# Substitutions in a nanobody designed against a bacterial Tat signal sequence

The target was a bacterial protein annotated as a Tat (twin-arginine translocation) pathway signal sequence.

Target sequence: MSLPSQTPVSPETPTLPRRLLLRMAAAAGSVTAAVLAGCGFSGRPAARSEADMAFRRVAARHLYNRYNNRIYRGMLPPMLYAVGTLEVNLAANGQVRSVRWMRGPTHVPEVMREIETMVRSAAPFPSPGGRGGRYVDTWLWDRSGRFQLDSLTEGQLRA

Starting nanobody, numbered sequentially rather than by an antibody scheme: EVQLLESGGGLVQPGGSLRLSCAASGRTFSIRFMAWFRQAPGKERELVSEIILGRLVAYADSVKGRFTISRDNSKNTLYLQMNSLKPEDTAVYYCNAMRLLSDDLYEYWGQGTLVTVSS

Structure prediction before any mutation:
């Protein structure tokens, strides 16, 4: 048949996720109960994004403190061994409820497993407050087994 | 919205080269990740290469040393230089982009461009 789906992964409009959302009762498992209820096209990043960005950095620093000897220092080499974007769902007390790869380095499943173990072993995280929170970051994994997190990797951009 | 348009596919002999292009338009200012995927007949779509933050790259093992991904941020265009092509590289190649907005990642796909490596 036709081309692979040309839909974005976003929770928004004409994307593969929308069709997947209708079937996600079977697939994701860790998705919040409000997935379909929140499928109105909103695009209101400003107010939530400030608080979310602050916690994102807090969570990332927690991982850096816990795994200080695993951090790749300085500019990463141009060729990475693995790249993956992981969603961590945290309870209000900082325990890890679940982890989900939004995009995983499936060609190196051993790295995926190692990252999952590192995240779970770093619990409890600092409290996200409220009823819990969501921490999304991209792991930039070097061949040495050292890594950087995108949220703390601003020095990789020359701009 | 982000729109992706691939070009540069075609028929080439084994050992030949092609350069794929993917022009990105729309709200491109927050695209942090771009990639090439491919899907051969009867197979699942697979990651070929990706570029992160305009600089950091990763490749599938099967294409390392033969393919080079690059991005021209001034033209919002992603490239894939494919050298030493083999029949097993025959596939539809898809451009992919991911935009980060308020810690949500949005994924966009092009419609694909066919690459056929055959004598």

All structures and binding outcomes here are computed predictions, not measurements.

## 1. Arg32Lys/Ala58Val

Arg32Lys/Ala58Val was modeled first, and it appeared to enhance binding greatly. In CDR1, lysine preserved the salt bridge to target Asp150. In CDR2, Ala58 had only grazed target Leu80 and Val83, whereas valine packed against both and against Ala82 and His107. The pose shifted, bringing binder Leu47 against target His107, while binder Phe33 replaced Phe37 against target Arg103. Fuller hydrophobic packing is a plausible cause, although neither substitution was tested alone. This design became the current lead.

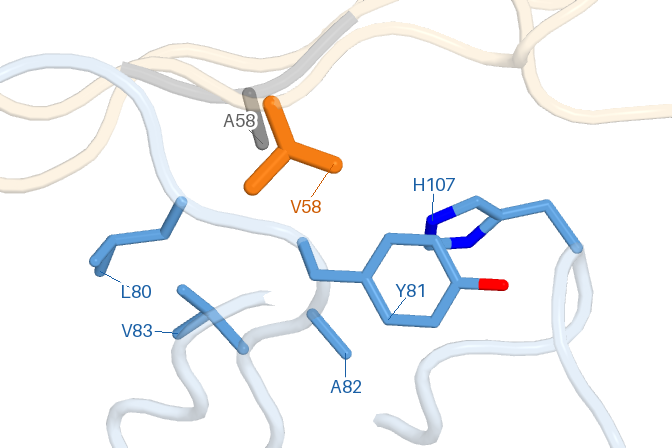
Ala58Val beside target Leu80, Ala82, Val83 and His107, with the old side chain gray, the new one orange and target residues blue. Here and below, any dashes link polar atoms that lie close in one sampled model; only those that persist from model to model count as bonds in the text.

## 2. Asp103Gly/Leu105Ile

For Asp103Gly/Leu105Ile, the prediction was a large setback. In CDR3, Asp103 had formed a salt bridge with target Arg56, a backbone hydrogen bond with Arg134 and a packing contact with Val136. Glycine kept only the hydrogen bond. Isoleucine, like leucine, lay against target Met102, and the altered pose added a salt bridge from binder Glu107 to target Arg103. The missing aspartate was the most visible loss, but the pairing left each substitution's share uncertain.

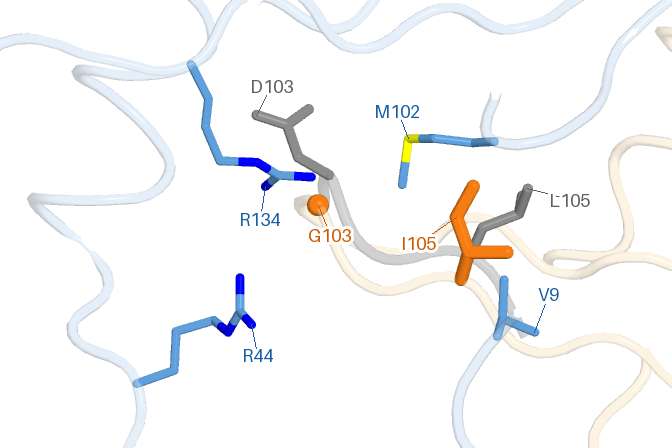
Asp103Gly/Leu105Ile near target Met102 and Arg134, with the previous binder overlaid on the new pose.

## 3. Asp103Gly

Next to the current lead, Asp103Gly alone was predicted to bind worse. The contacts with target Arg56 and Val136 again disappeared, while the backbone bond to Arg134 survived, suggesting that the side chain itself mattered. The milder decline hinted that Leu105Ile had added to the cost in design 2.

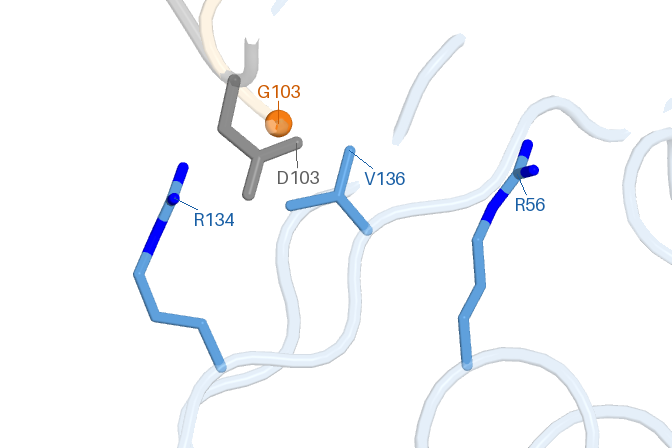
Asp103Gly with target Arg56, Arg134 and Val136.

## 4. Asp104Lys

Asp104Lys was a predicted loss for binding. This CDR3 aspartate had only brushed target Met102 and Arg134, and lysine made no lasting contact in the shifted pose. A positive charge near Arg134 may have been unfavorable, but such faint contacts offered little explanation.

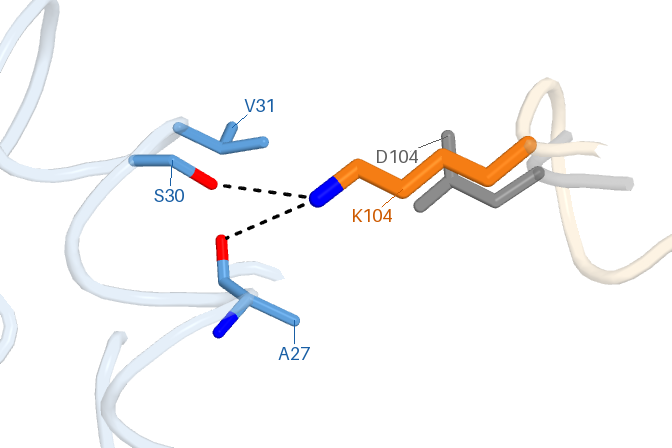
Asp104Lys with target Ala27, Ser30 and Val31, the previous binder overlaid on the new pose.

## 5. Val57Phe

When Val57Phe was modeled, it appeared to impair binding. Val57, in CDR2, had made backbone-to-backbone hydrogen bonds with target Pro78 and Leu80 while its side chain rested on Met79. Phenylalanine retained the bonds but exchanged Met79 for Pro78, perhaps because the ring was too bulky for valine's place.

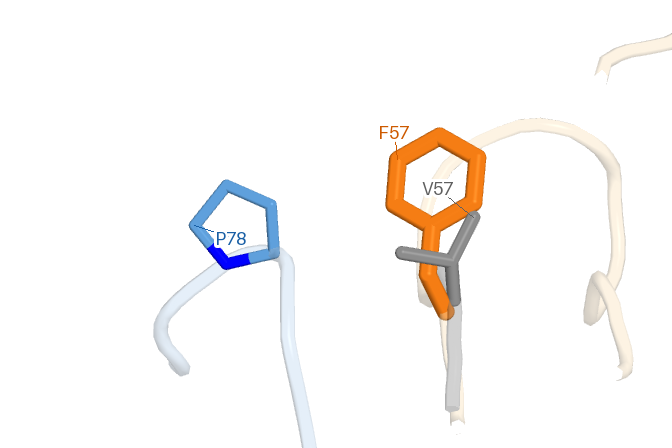
Val57Phe beside target Pro78, with the previous binder overlaid on the new pose.

## 6. Val57Ile

The computed result for Val57Ile was a setback. Isoleucine also kept the backbone bonds and lost target Met79, this time without a replacement. That both larger residues gave up the same contact suggested a close fit, with little room for even one more carbon.

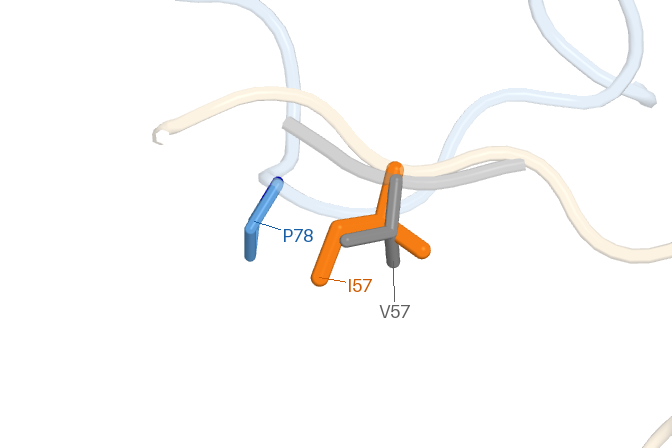
Val57Ile beside target Pro78, with the previous binder overlaid on the new pose.

## 7. Arg55Glu

Compared with the current lead, Arg55Glu was predicted to bind far worse. No reliable pose emerged, although this CDR2 arginine had made only glancing contact with target Pro78 and Gln156. Those contacts did not account for so large an effect, and an unfavorable charge reversal remained a conjecture.

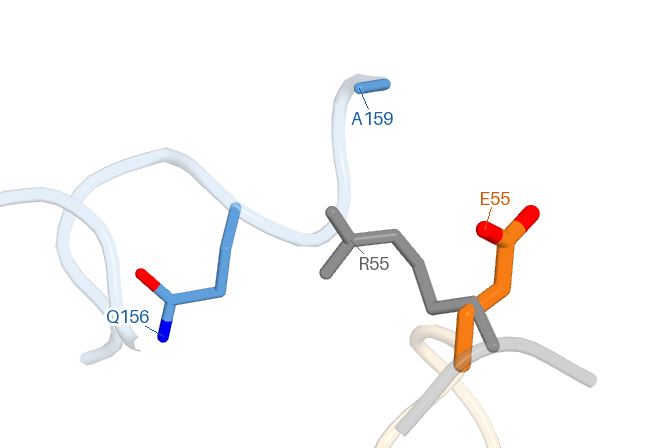
Arg55Glu near target Gln156 and Ala159, with the variant overlaid on the earlier pose.

## 8. Ala35Asp

Ala35Asp amounted to a loss in predicted binding. The CDR1 alanine had scarcely reached target Arg103, and aspartate formed a salt bridge with it. However, the pose moved and binder Val58 lost target Ala82. The new ion pair may not have repaid the disturbed packing and the cost of stripping water from a carboxylate.

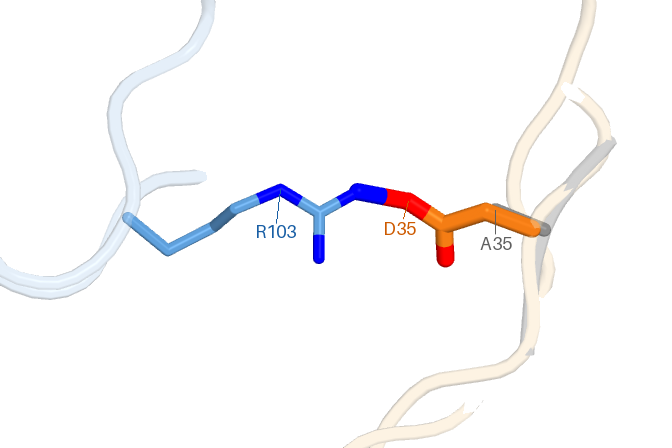
Ala35Asp and target Arg103, with the previous binder overlaid on the new pose.

## 9. Asp103Tyr

Modeling of Asp103Tyr indicated impaired binding. Tyrosine packed against target Asp52, Met53, Arg56, Arg134 and Val136 and hydrogen-bonded to the backbone of Asp52, while binder Arg55 gained target Arg158. Yet the salt bridge to Arg56 and the backbone bond to Arg134 were gone. Glycine had also forfeited that bridge, so charge appeared more valuable here than contact area.

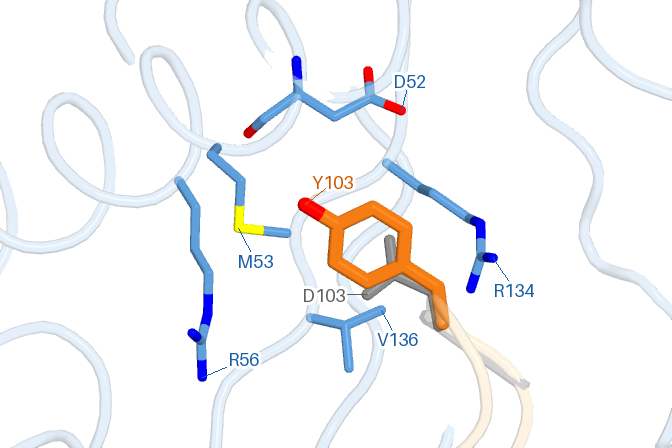
Asp103Tyr among target Asp52, Met53, Arg56, Arg134 and Val136, with the previous binder overlaid on the new pose.

## 10. Leu56Gly

For Leu56Gly, the prediction was an improvement. The CDR2 leucine had packed against target Pro78 and Leu80, whereas glycine only skimmed Pro78 and Gln156. As the pose shifted, binder Leu53 lost target Leu157, but binder Arg55 gained a salt bridge to target Asp150 and a backbone hydrogen bond with Gln156. Glycine's small size and flexibility may have let its neighbor reach these partners. This design became the current lead.

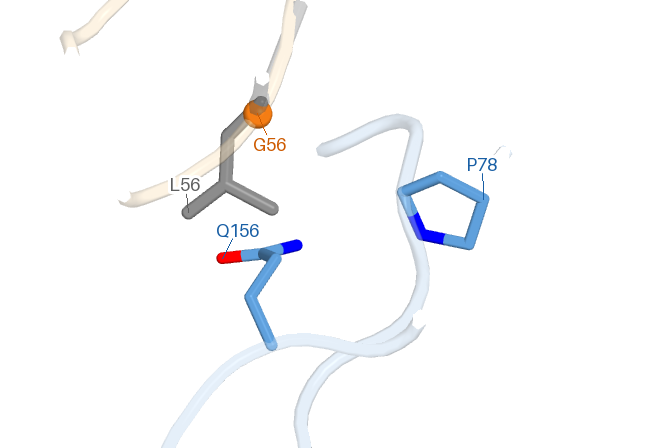
Leu56Gly near target Pro78 and Gln156, with the previous binder overlaid on the new pose.

## 11. Ala35Ser/Tyr59Asn

Relative to the new lead, Ala35Ser/Tyr59Asn was predicted to bind far worse, and it could not be placed reliably on the target. Ala35 had lain at the fringe of target Arg103, and Tyr59, in CDR2, had covered target Met79. Removing an aromatic partner from methionine was a plausible cause, but the serine could not be excluded.

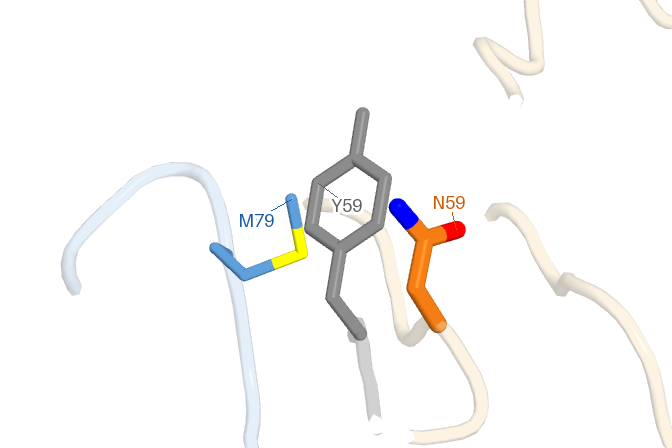
Tyr59Asn and target Met79.

## 12. Met34Ile/Asn96Met

Met34Ile/Asn96Met was a large predicted loss, with no dependable pose. Met34, in CDR1, had no persistent target contact, while Asn96, at the base of CDR3, had hydrogen-bonded to target Arg103. Methionine is a poor substitute for an amide in such a bond, although isoleucine might equally have disturbed the nanobody's own packing.

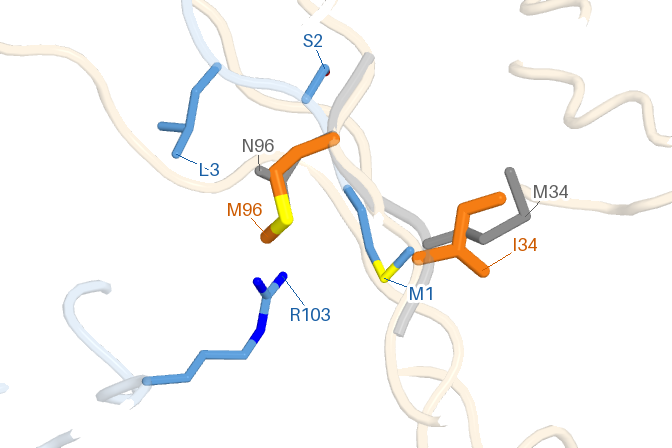
Met34Ile/Asn96Met with target Met1, Ser2, Leu3 and Arg103, the variant overlaid on the earlier pose.

## 13. Met98Ala

In the model, Met98Ala appeared to enhance binding. Alanine kept this CDR3 position in contact with target Arg103. In the adjusted pose, binder Leu105 also packed against that arginine and binder Glu107 formed a salt bridge with it, although binder Phe33 lost target Val83. The shorter side chain probably let the loop close around the arginine. This design became the current lead.

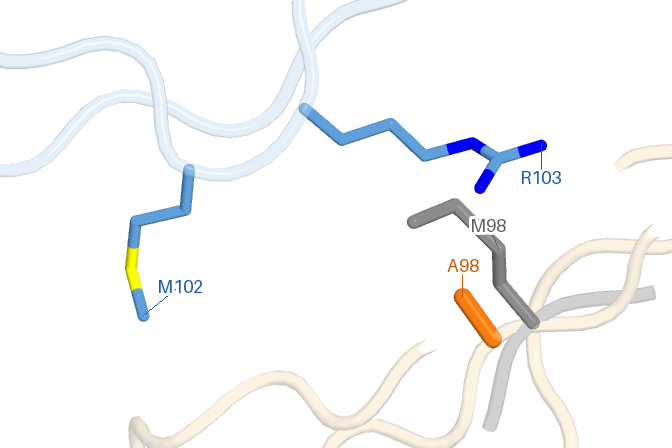
Met98Ala beside target Met102 and Arg103.

## 14. Ser102Gln/Leu105Tyr

The computed result for Ser102Gln/Leu105Tyr was a neutral change. In CDR3, glutamine hydrogen-bonded to target Ser49, where serine had no stable partner. Tyrosine kept leucine's packing against target Met102 and Arg103 and added a hydrogen bond to the latter. Binder Leu100 gained target Thr85, but binder Ala98 lost target Arg103 and binder Asp104 lost its salt bridge to target Arg134. Gains and losses apparently canceled, and the lead was retained.

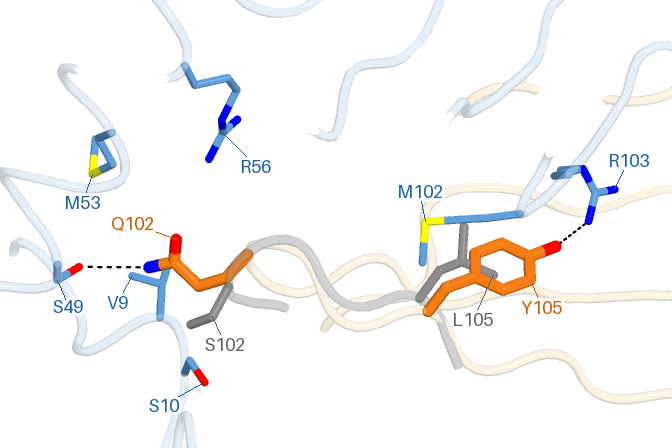
Ser102Gln/Leu105Tyr with target Ser49, Met102 and Arg103.

## 15. Asp104Arg

Next to the current lead, Asp104Arg was predicted to bind about equally well. Arginine gave up the salt bridge to target Arg134 and merely grazed Met102. Binder Asp103 switched its own bridge from target Arg56 to Arg134, binder Leu100 gained target Thr85, and binder Lys32 lost target Thr138. This rearrangement may have compensated. Lysine had fared worse in an earlier lead, so the cost of a positive charge here seemed to depend on the residue or its surroundings. The lead was unchanged.

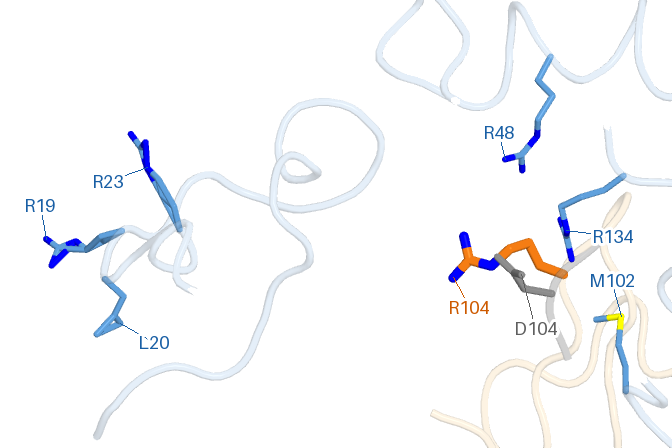
Asp104Arg with target residues including Arg48, Met102 and Arg134.

## 16. Tyr106Arg

Tyr106Arg was binding-neutral in the prediction. Neither residue at this CDR3 position held a target contact, which probably explained the tolerance. The shifted pose lost the bridge between binder Asp104 and target Arg134, again without evident net cost, and the substitution was not kept.

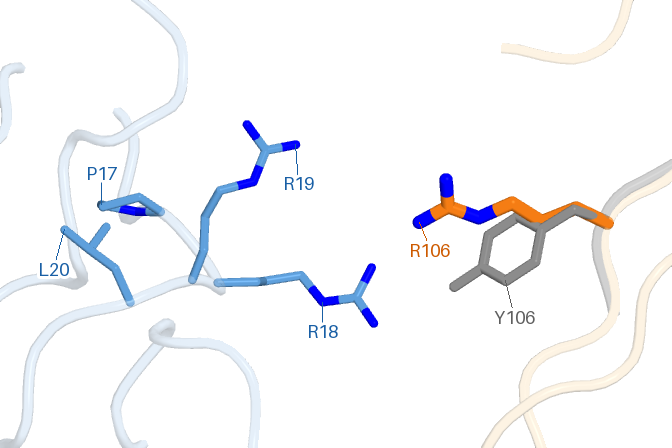
Tyr106Arg with target Pro17, Arg18, Arg19 and Leu20.

## The best design and what the predictions favored

The best design was design 13, carrying Arg32Lys/Leu56Gly/Ala58Val/Met98Ala. It had a confidently modeled interface and was predicted to bind far better than the starting nanobody.

Final sequence: EVQLLESGGGLVQPGGSLRLSCAASGRTFSIKFMAWFRQAPGKERELVSEIILGRGVVYADSVKGRFTISRDNSKNTLYLQMNSLKPEDTAVYYCNAARLLSDDLYEYWGQGTLVTVSS

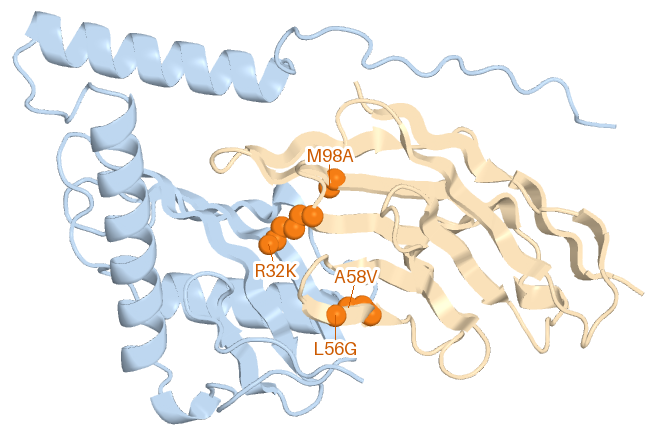
The final complex, with the target pale blue, the binder pale orange and side chains differing from the start as orange spheres.

The predictions favored hydrophobic CDR2 side chains against the target segment from Pro78 to Val83. Binder Val57 paired with its backbone and shared target Met79 with binder Tyr59, while binder Val58, introduced together with Lys32, packed against target Leu80, Val83 and His107. Charged partners completed the site: binder Lys32 and Arg55 for target Asp150, and binder Asp103 for target Arg56. Target Arg103 was held by binder Glu50, Asn96 and Glu107, with packing from Phe33, Ala98 and Leu105. Small residues were preferred at binder positions 56 and 98, apparently because they let other side chains engage.

The models disfavored enlarging binder Val57, reversing the charge of Arg55, replacing Asp103 with an uncharged residue, and placing aspartate at 35 or lysine at 104. Tyr59 and Asn96 appeared worth preserving, although each was changed only as part of a pair. Binder positions 102 and 106 seemed more permissive, and added contacts helped little when they displaced existing ones.